Side-chain changes in an antibody Fv against CsgE

We start with an antibody Fv that sits across a set of beta strands on CsgE, a curli assembly and transport component from Gammaproteobacteria. Loops from both its heavy chain (HC) and light chain (LC) reach the target. Every structure and outcome here comes from computer prediction, and none from laboratory measurement.

The target sequence is: MSRALLAVVALCCALGSHARAGEDEIMGFIVDSTISHIGREFYRSFSDRLRDTSKLDFNLVVRERPDARWGSLVWVEYERNVVYRQFLRPNTSQLQDEARAAADLVLEAIAQQKLQRLLQDTHDLERDEI

The starting design is: VH: QVQLQESGPGLVKPSETLSLTCTVSGFSLKSNDVHWVRQAPGKGLEWLGVIYRNGTPLYNTPFTSRLTISVDTSKNQFSLKLSSVTAADTAVYYCAREEDPLIEHWGQGTLVTVSS VL: EIVLTQSPDFQSVTPKEKVTITCRASQSVGYFLHWYQQKPDQSPKLLIKHASKLQSGIPSRFSGSGSGTDFTLTINSLEAEDAATYYCQQDFGFQDTFGQGTKLEIK

A model of the two together, with the target as the first chain:
Amino acid sequence: MSRALLAVVALCCALGSHARAGEDEIMGFIVDSTISHIGREFYRSFSDRLRDTSKLDFNLVVRERPDARWGSLVWVEYERNVVYRQFLRPNTSQLQDEARAAADLVLEAIAQQKLQRLLQDTHDLERDEI
Amino acid sequence: QVQLQESGPGLVKPSETLSLTCTVSGFSLKSNDVHWVRQAPGKGLEWLGVIYRNGTPLYNTPFTSRLTISVDTSKNQFSLKLSSVTAADTAVYYCAREEDPLIEHWGQGTLVTVSS
Amino acid sequence: EIVLTQSPDFQSVTPKEKVTITCRASQSVGYFLHWYQQKPDQSPKLLIKHASKLQSGIPSRFSGSGSGTDFTLTINSLEAEDAATYYCQQDFGFQDTFGQGTKLEIK
């Protein structure tokens, strides 16, 4: 529920997170750039899932190209990379489930990109051993 | 290991139905979108359509009256049927898997010739 | 339908030279433009995604640029193994389209 207990800042440092003591503004934003009912329903379920399942220590943009005949093309951008793209049909009976699955996939993609950056740092990495 | 393999007859008579099967391994058709693309001899690539993981197809507009893409998840197969073929339908036919969000894994292709 | 027009259709080049291939879209596709390489008797292979992002495992001599309607694939210091046909592809529309292809030959 409420994770806004700012008094745990020192504990965040001990847990090895990206904690910065006393900063309330370390949380990222999920920008809603959707237009249609389909897109806004996707955005709401997607963002709710991410808030429930992550620290939101990243920024995302949710974009949409709606079409009255075909439905909506929806995609999610992370640091100028497309990390999710899907065609959503006009009938939306499964839209919440699709949006929640999308959130899970995006978290995995973000985690993989953070891992790749770490492996490319100047630190010695095991993959250099054969 | 993701693999896709096209199969079907290499020769089809004009006006008949071209029927191909793509057998997949290393991924589930329940969780992946898959495509058909063709290439006439000496010509470029032509997208035919996609079938999304929820079973819904989307076809390239010129083919909507002749093309059917379907899936059989129990056999790890999806298929293409193109009715009323002519010599213009002679091509190498590829099946391909979309790795979100891009077509990335391709079968090796199968040549289908439409001739009397 | 979004039409992609490539230029040139064919080019014969010397190894180690720089090669530039263009793709023009009939309407804006944003950055949803991708480049494929196809060698004789082989399936297409993804090189560049989203206009400028190099696909994993592709040599750094390949690069892409552009957005909207005008896109460029560049090969710096061409290698003999780069002899192939190159296609641009868009997936911004609900239906995918490919360019007509550019064939590169090595002298």

Numbering runs sequentially along each chain, with no antibody scheme, and binder residues always carry HC or LC. The target's Arg85 forms a salt bridge with HC Glu98 and touches HC Pro101 and LC Asp91. LC Tyr31, LC Phe32 and LC His50 gather around its Val82. LC Phe92 and LC Phe94 meet its Arg65, while the second HC loop reaches Trp70, Phe87 and Arg89.

The first mutant is LC D91E. This aspartate, in the third LC loop, rests against Arg85 and shares a backbone hydrogen bond with it. The calculation disfavors the change and finds no reliable pose. Since the charge is the same, the extra length probably fits poorly.

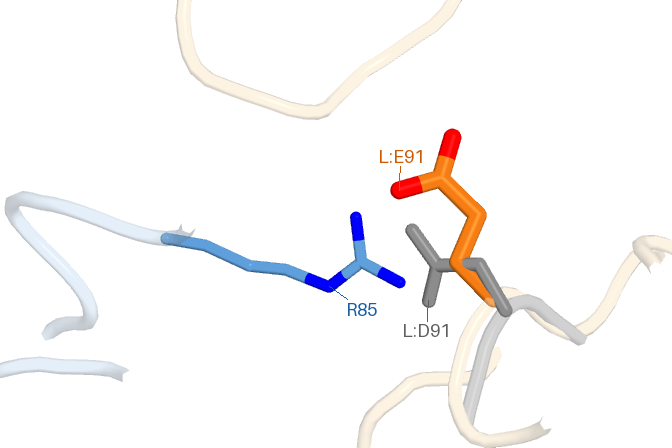
LC D91E is overlaid on the earlier pose beside Arg85, with the old side chain gray, the new one orange and the target blue. Only one of the repeated predictions is pictured each time, with dashes for its possible hydrogen bonds; some don't hold up in repeat predictions, and the text doesn't count them.

Next is HC Y52D, in the second HC loop, where the tyrosine lies against Phe87. This mutant is favored and becomes the best design so far. The aspartate only grazes Gln86, and HC Leu58 leaves Trp70. However, HC Arg53 gains a salt bridge to the target's Glu98, HC Pro101 reaches Val83, and LC Phe32 reaches Arg85. The benefit may come from these adjustments elsewhere.

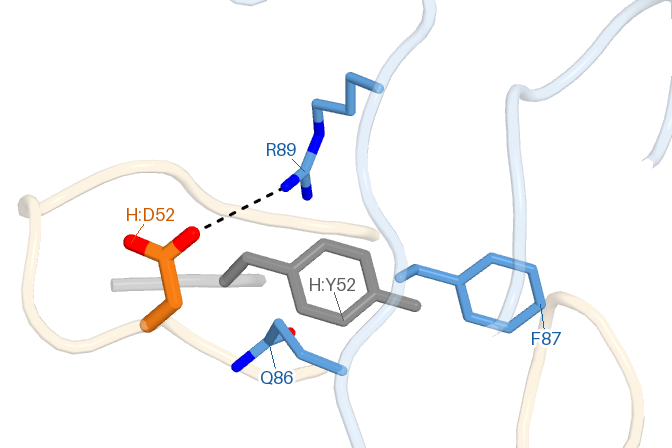
HC Y52D is shown with target residues Gln86, Phe87 and Arg89.

On that background we combine HC T56G, LC F32Y and LC F94Y. HC Thr56 brushes Arg89, LC Phe32 contacts Trp75, Val82 and Arg85, and LC Phe94 lies on Trp70 and Phe87. The combination is strongly disfavored, so we keep none of it. There is no trustworthy pose to inspect, and this mutant alone cannot separate the three effects.

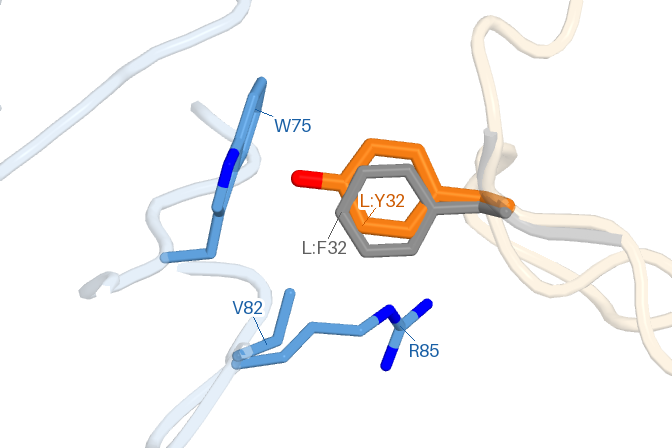
LC F32Y is overlaid on the earlier pose with Trp75, Val82 and Arg85.

Now take LC F94P, replacing the ring that meets Trp70 and Phe87. The calculation favors it, and we carry it forward alongside HC Asp52. Proline touches both aromatic residues, and HC Leu58 regains Trp70. Its compact ring may preserve the nonpolar contact while steadying the loop.

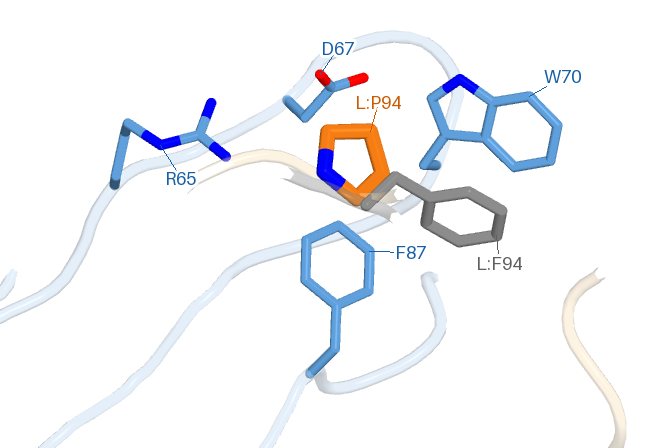
LC F94P appears among the target's Arg65, Asp67, Trp70 and Phe87.

LC P94L then swaps that proline, on Trp70 and Phe87, for a larger, more flexible side chain. It is disfavored, and proline stays. Leucine reaches the same partners, but the contact between HC Leu58 and Trp70 disappears. Shape or backbone restraint therefore seems to matter beyond hydrophobicity.

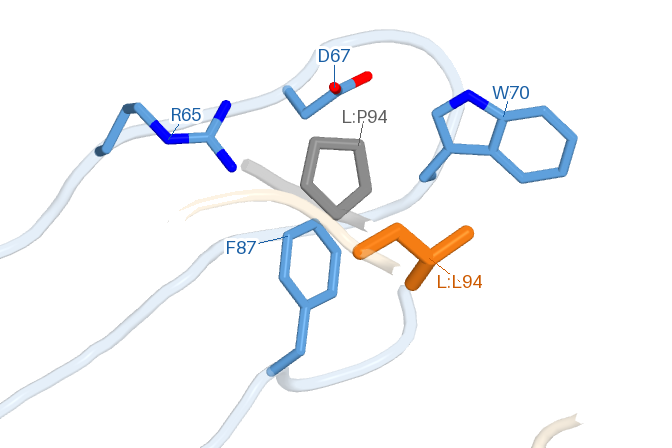
LC P94L is shown with Arg65, Asp67, Trp70 and Phe87 of the target.

What about HC L58F, changing the leucine that also touches Trp70? The calculation has no clear preference, so we retain leucine. The phenylalanine lies against Arg89 instead, while HC Asp52 loses a salt bridge it has by now formed with that arginine. The gain and losses may roughly cancel.

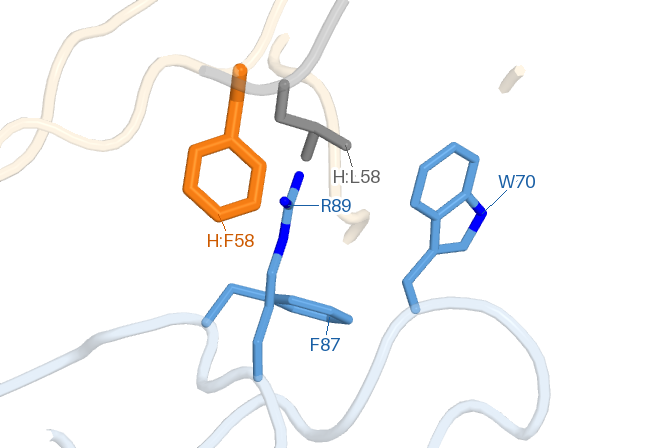
HC L58F appears beside the target's Trp70, Phe87 and Arg89.

LC D91L replaces an aspartate that, in the best design so far, holds Arg85 through packing, a backbone hydrogen bond and a salt bridge. This is heavily disfavored, with no dependable pose. Leucine is similar in size but uncharged, which suggests that pairing with the arginine matters.

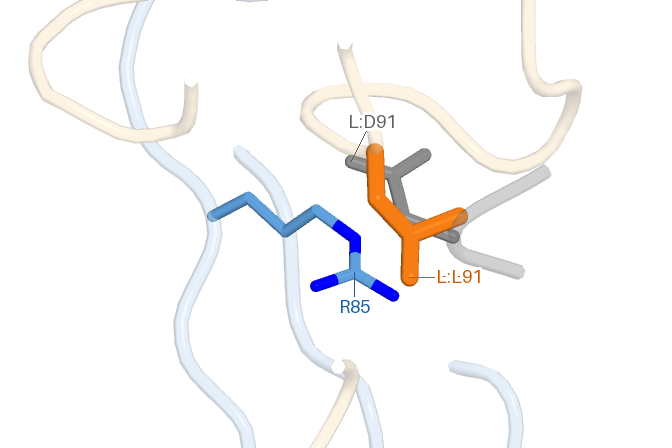
LC D91L is shown next to the target's Arg85.

LC D91F puts an aromatic ring in place of the same partner of Arg85. The calculation strongly disfavors it and cannot place the binder with confidence. Rings can stack on arginine, but that apparently does not substitute for a short acid here. LC Asp91 remains.

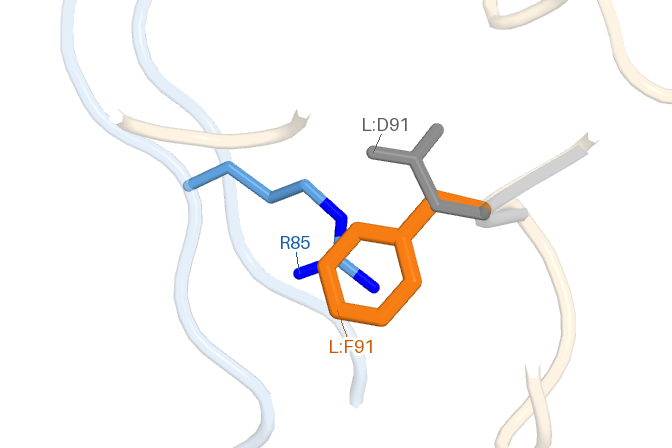
LC D91F is superimposed on the earlier pose beside Arg85.

One position along, LC F92I changes a residue that touches Arg65, Leu73 and Trp75 and has a backbone hydrogen bond with Arg65. The mutant is disfavored by a wide margin, and its pose is uncertain. A branched isoleucine probably cannot span the surface that the flat ring covers.

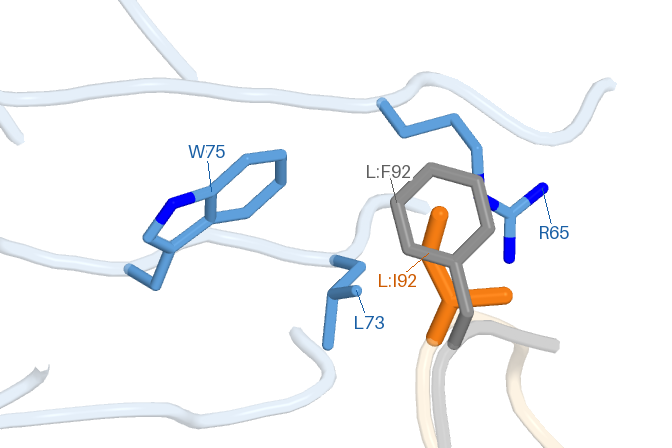
LC F92I is overlaid on the earlier pose with Arg65, Leu73 and Trp75.

Here is LC F32Y alone, adding a hydroxyl to the ring that contacts Trp75, Val82 and Arg85. It is strongly disfavored, and no convincing pose emerges. The hydroxyl may lack room or a hydrogen-bonding partner. This change could account for the earlier triple mutant's result, although that does not show the other two to be harmless.

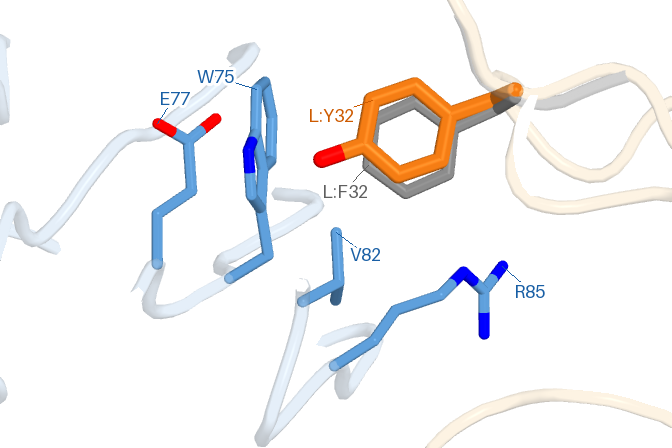
LC F32Y is laid onto the earlier pose with Trp75, Glu77, Val82 and Arg85.

With LC P94Q, a polar side chain replaces the proline against Trp70 and Phe87. The calculation disfavors this sharply. Glutamine still touches both rings, and HC Thr56 even gains a hydrogen bond to Arg89, so the contacts do not explain the result. Lost rigidity and an amide on a nonpolar patch are possible costs.

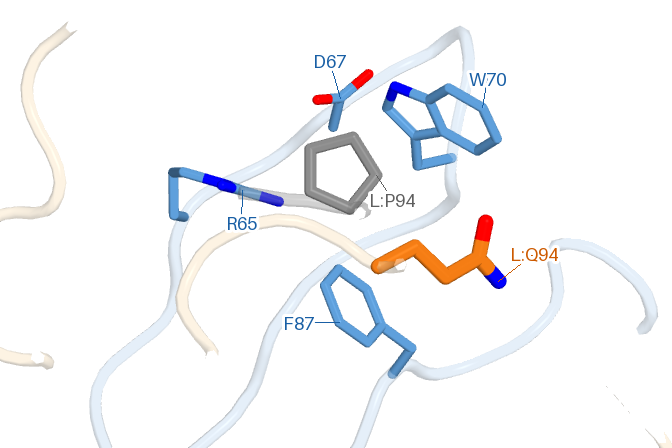
LC P94Q appears with target residues Arg65, Asp67, Trp70 and Phe87.

LC F32L exchanges the ring against Trp75, Val82 and Arg85 for a smaller hydrophobic group. This mutant is heavily disfavored and has no reliable placement. Being nonpolar appears insufficient here, perhaps because the tryptophan and arginine both suit a flat aromatic face.

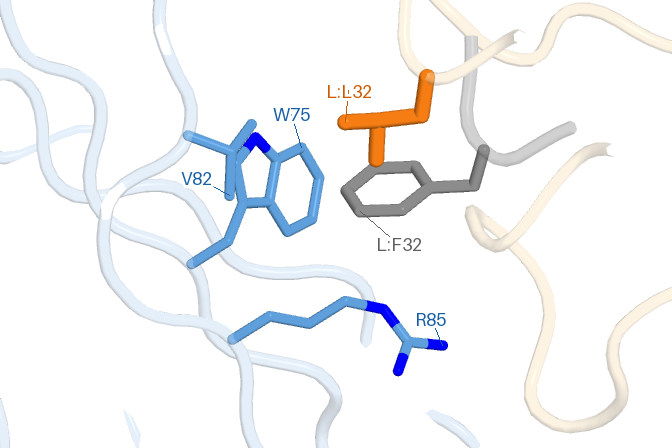
LC F32L is shown among the target's Trp75, Val82 and Arg85.

LC F32I offers those same three residues a side chain that branches closer to the backbone. Again the calculation strongly disfavors the change and leaves the pose unresolved. Together with tyrosine and leucine, this points to a site suited to an unsubstituted ring, and we keep phenylalanine.

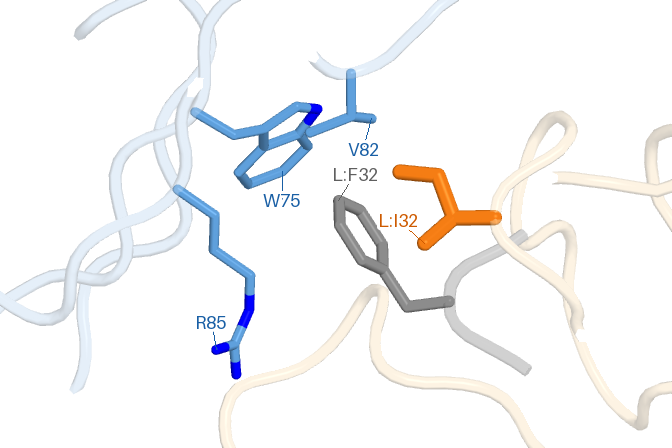
LC F32I is drawn with Trp75, Val82 and Arg85 of the target.

Back in the second HC loop, HC N54R replaces an asparagine that only skims the target's Gln94 and Glu98. It is favored, and joins HC Asp52 and LC Pro94 in the best design so far. The arginine forms a salt bridge with that Glu98, which lies on a helix. Added reach and positive charge are the likely reasons.

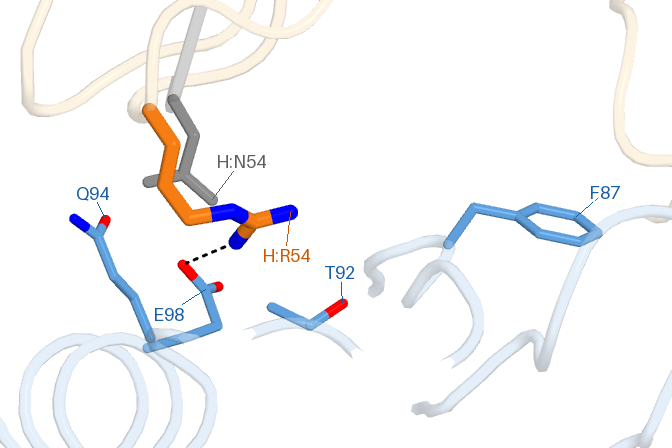
HC N54R appears with the target's Phe87, Thr92, Gln94 and Glu98.

On this new background we repeat LC F32I, where the phenylalanine still contacts Trp75, Val82 and Arg85. The change is strongly disfavored and is not kept. The binder shifts, with isoleucine touching Trp75 and Val82 but missing Arg85. HC Arg54 gains contacts with Gln86 and the Phe87 backbone, yet comes close to the like-charged Arg89. HC Asp33 loses its hydrogen bond to Gln86, and LC Tyr31 loses its bond to Trp75 and its contact with Val82. The ring may thus help position the whole interface.

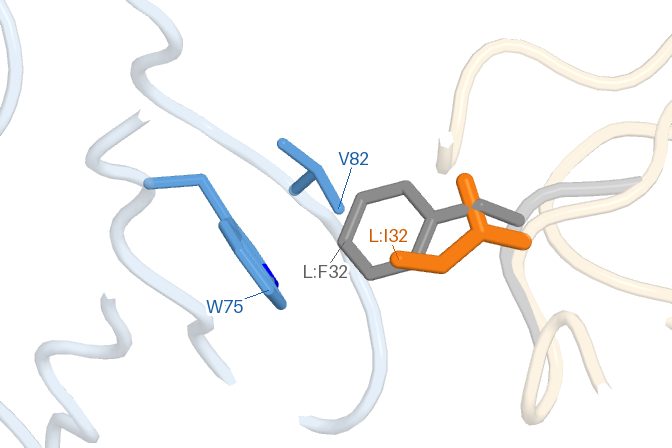
LC F32I is shown with Trp75 and Val82, with the old binder laid onto the new pose.

Now we combine HC D52Y, HC L58F and HC L102V. HC Leu58 rests on Trp70, while neither HC Asp52 nor HC Leu102 has a consistent target contact at this stage. The calculation favors the set, and all three are kept. The restored tyrosine lies against Gln86 and Phe87 and hydrogen-bonds to the Phe87 backbone. The phenylalanine meets Phe87 and Arg89, and the valine has no steady partner on the target. HC Arg53 and HC Arg54 add contacts with Leu105 and Asp97 respectively, while LC Lys53 lets go of Asn81.

Two rings around Phe87 offer a plausible explanation, but no single change can take the credit. Earlier, removing that tyrosine is favored and HC L58F alone is neutral, so the value of each seems to depend on its neighbors.

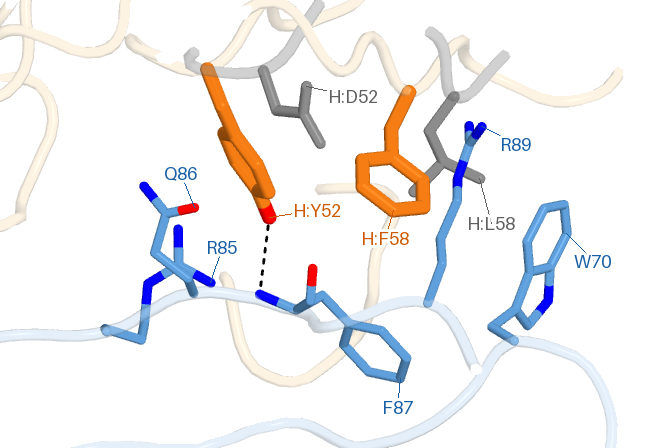
HC L58F and HC D52Y appear with Trp70, Arg85, Gln86, Phe87 and Arg89 of the target.

This last mutant is the best overall. It is strongly favored over the start, has a confidently predicted interface, and differs by HC N54R, HC L58F, HC L102V and LC F94P.

Its sequence is: VH: QVQLQESGPGLVKPSETLSLTCTVSGFSLKSNDVHWVRQAPGKGLEWLGVIYRRGTPFYNTPFTSRLTISVDTSKNQFSLKLSSVTAADTAVYYCAREEDPVIEHWGQGTLVTVSS VL: EIVLTQSPDFQSVTPKEKVTITCRASQSVGYFLHWYQQKPDQSPKLLIKHASKLQSGIPSRFSGSGSGTDFTLTINSLEAEDAATYYCQQDFGPQDTFGQGTKLEIK

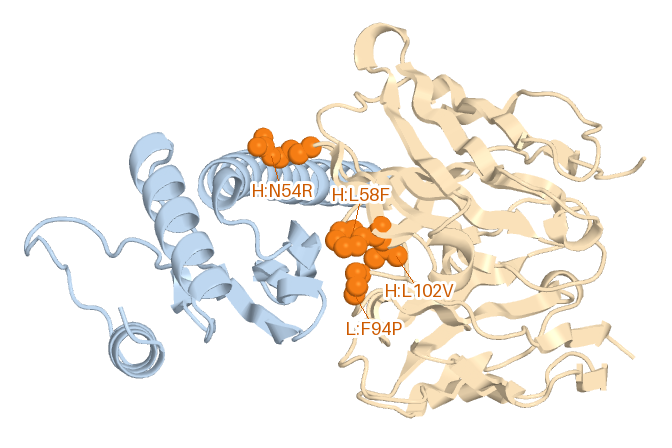
The final complex shows the target in pale blue and the binder in pale orange, with side chains that differ from the start as orange spheres.

So what does CsgE want from a binder? On its strands, the predictions favor a short acid at LC 91, joining HC Glu98 around Arg85, and phenylalanines at LC 32 and LC 92 against Trp75 and the nearby arginines. They favor compact proline at LC 94 against Trp70 and Phe87. HC Asp33, HC Pro101 and LC Tyr31 supply further modelled contacts, although no mutant tests them. Toward the helix, the preference is for a long, positive side chain at HC 54 that reaches the target's Glu98. Aromatic residues at HC 52 and HC 58 are favored as part of a combination that includes HC Val102.

The predictions argue against lengthening or neutralizing LC Asp91, trading the rings at LC 32 or LC 92 for branched aliphatic groups, adding a hydroxyl to LC Phe32, and replacing LC Pro94 with leucine or glutamine.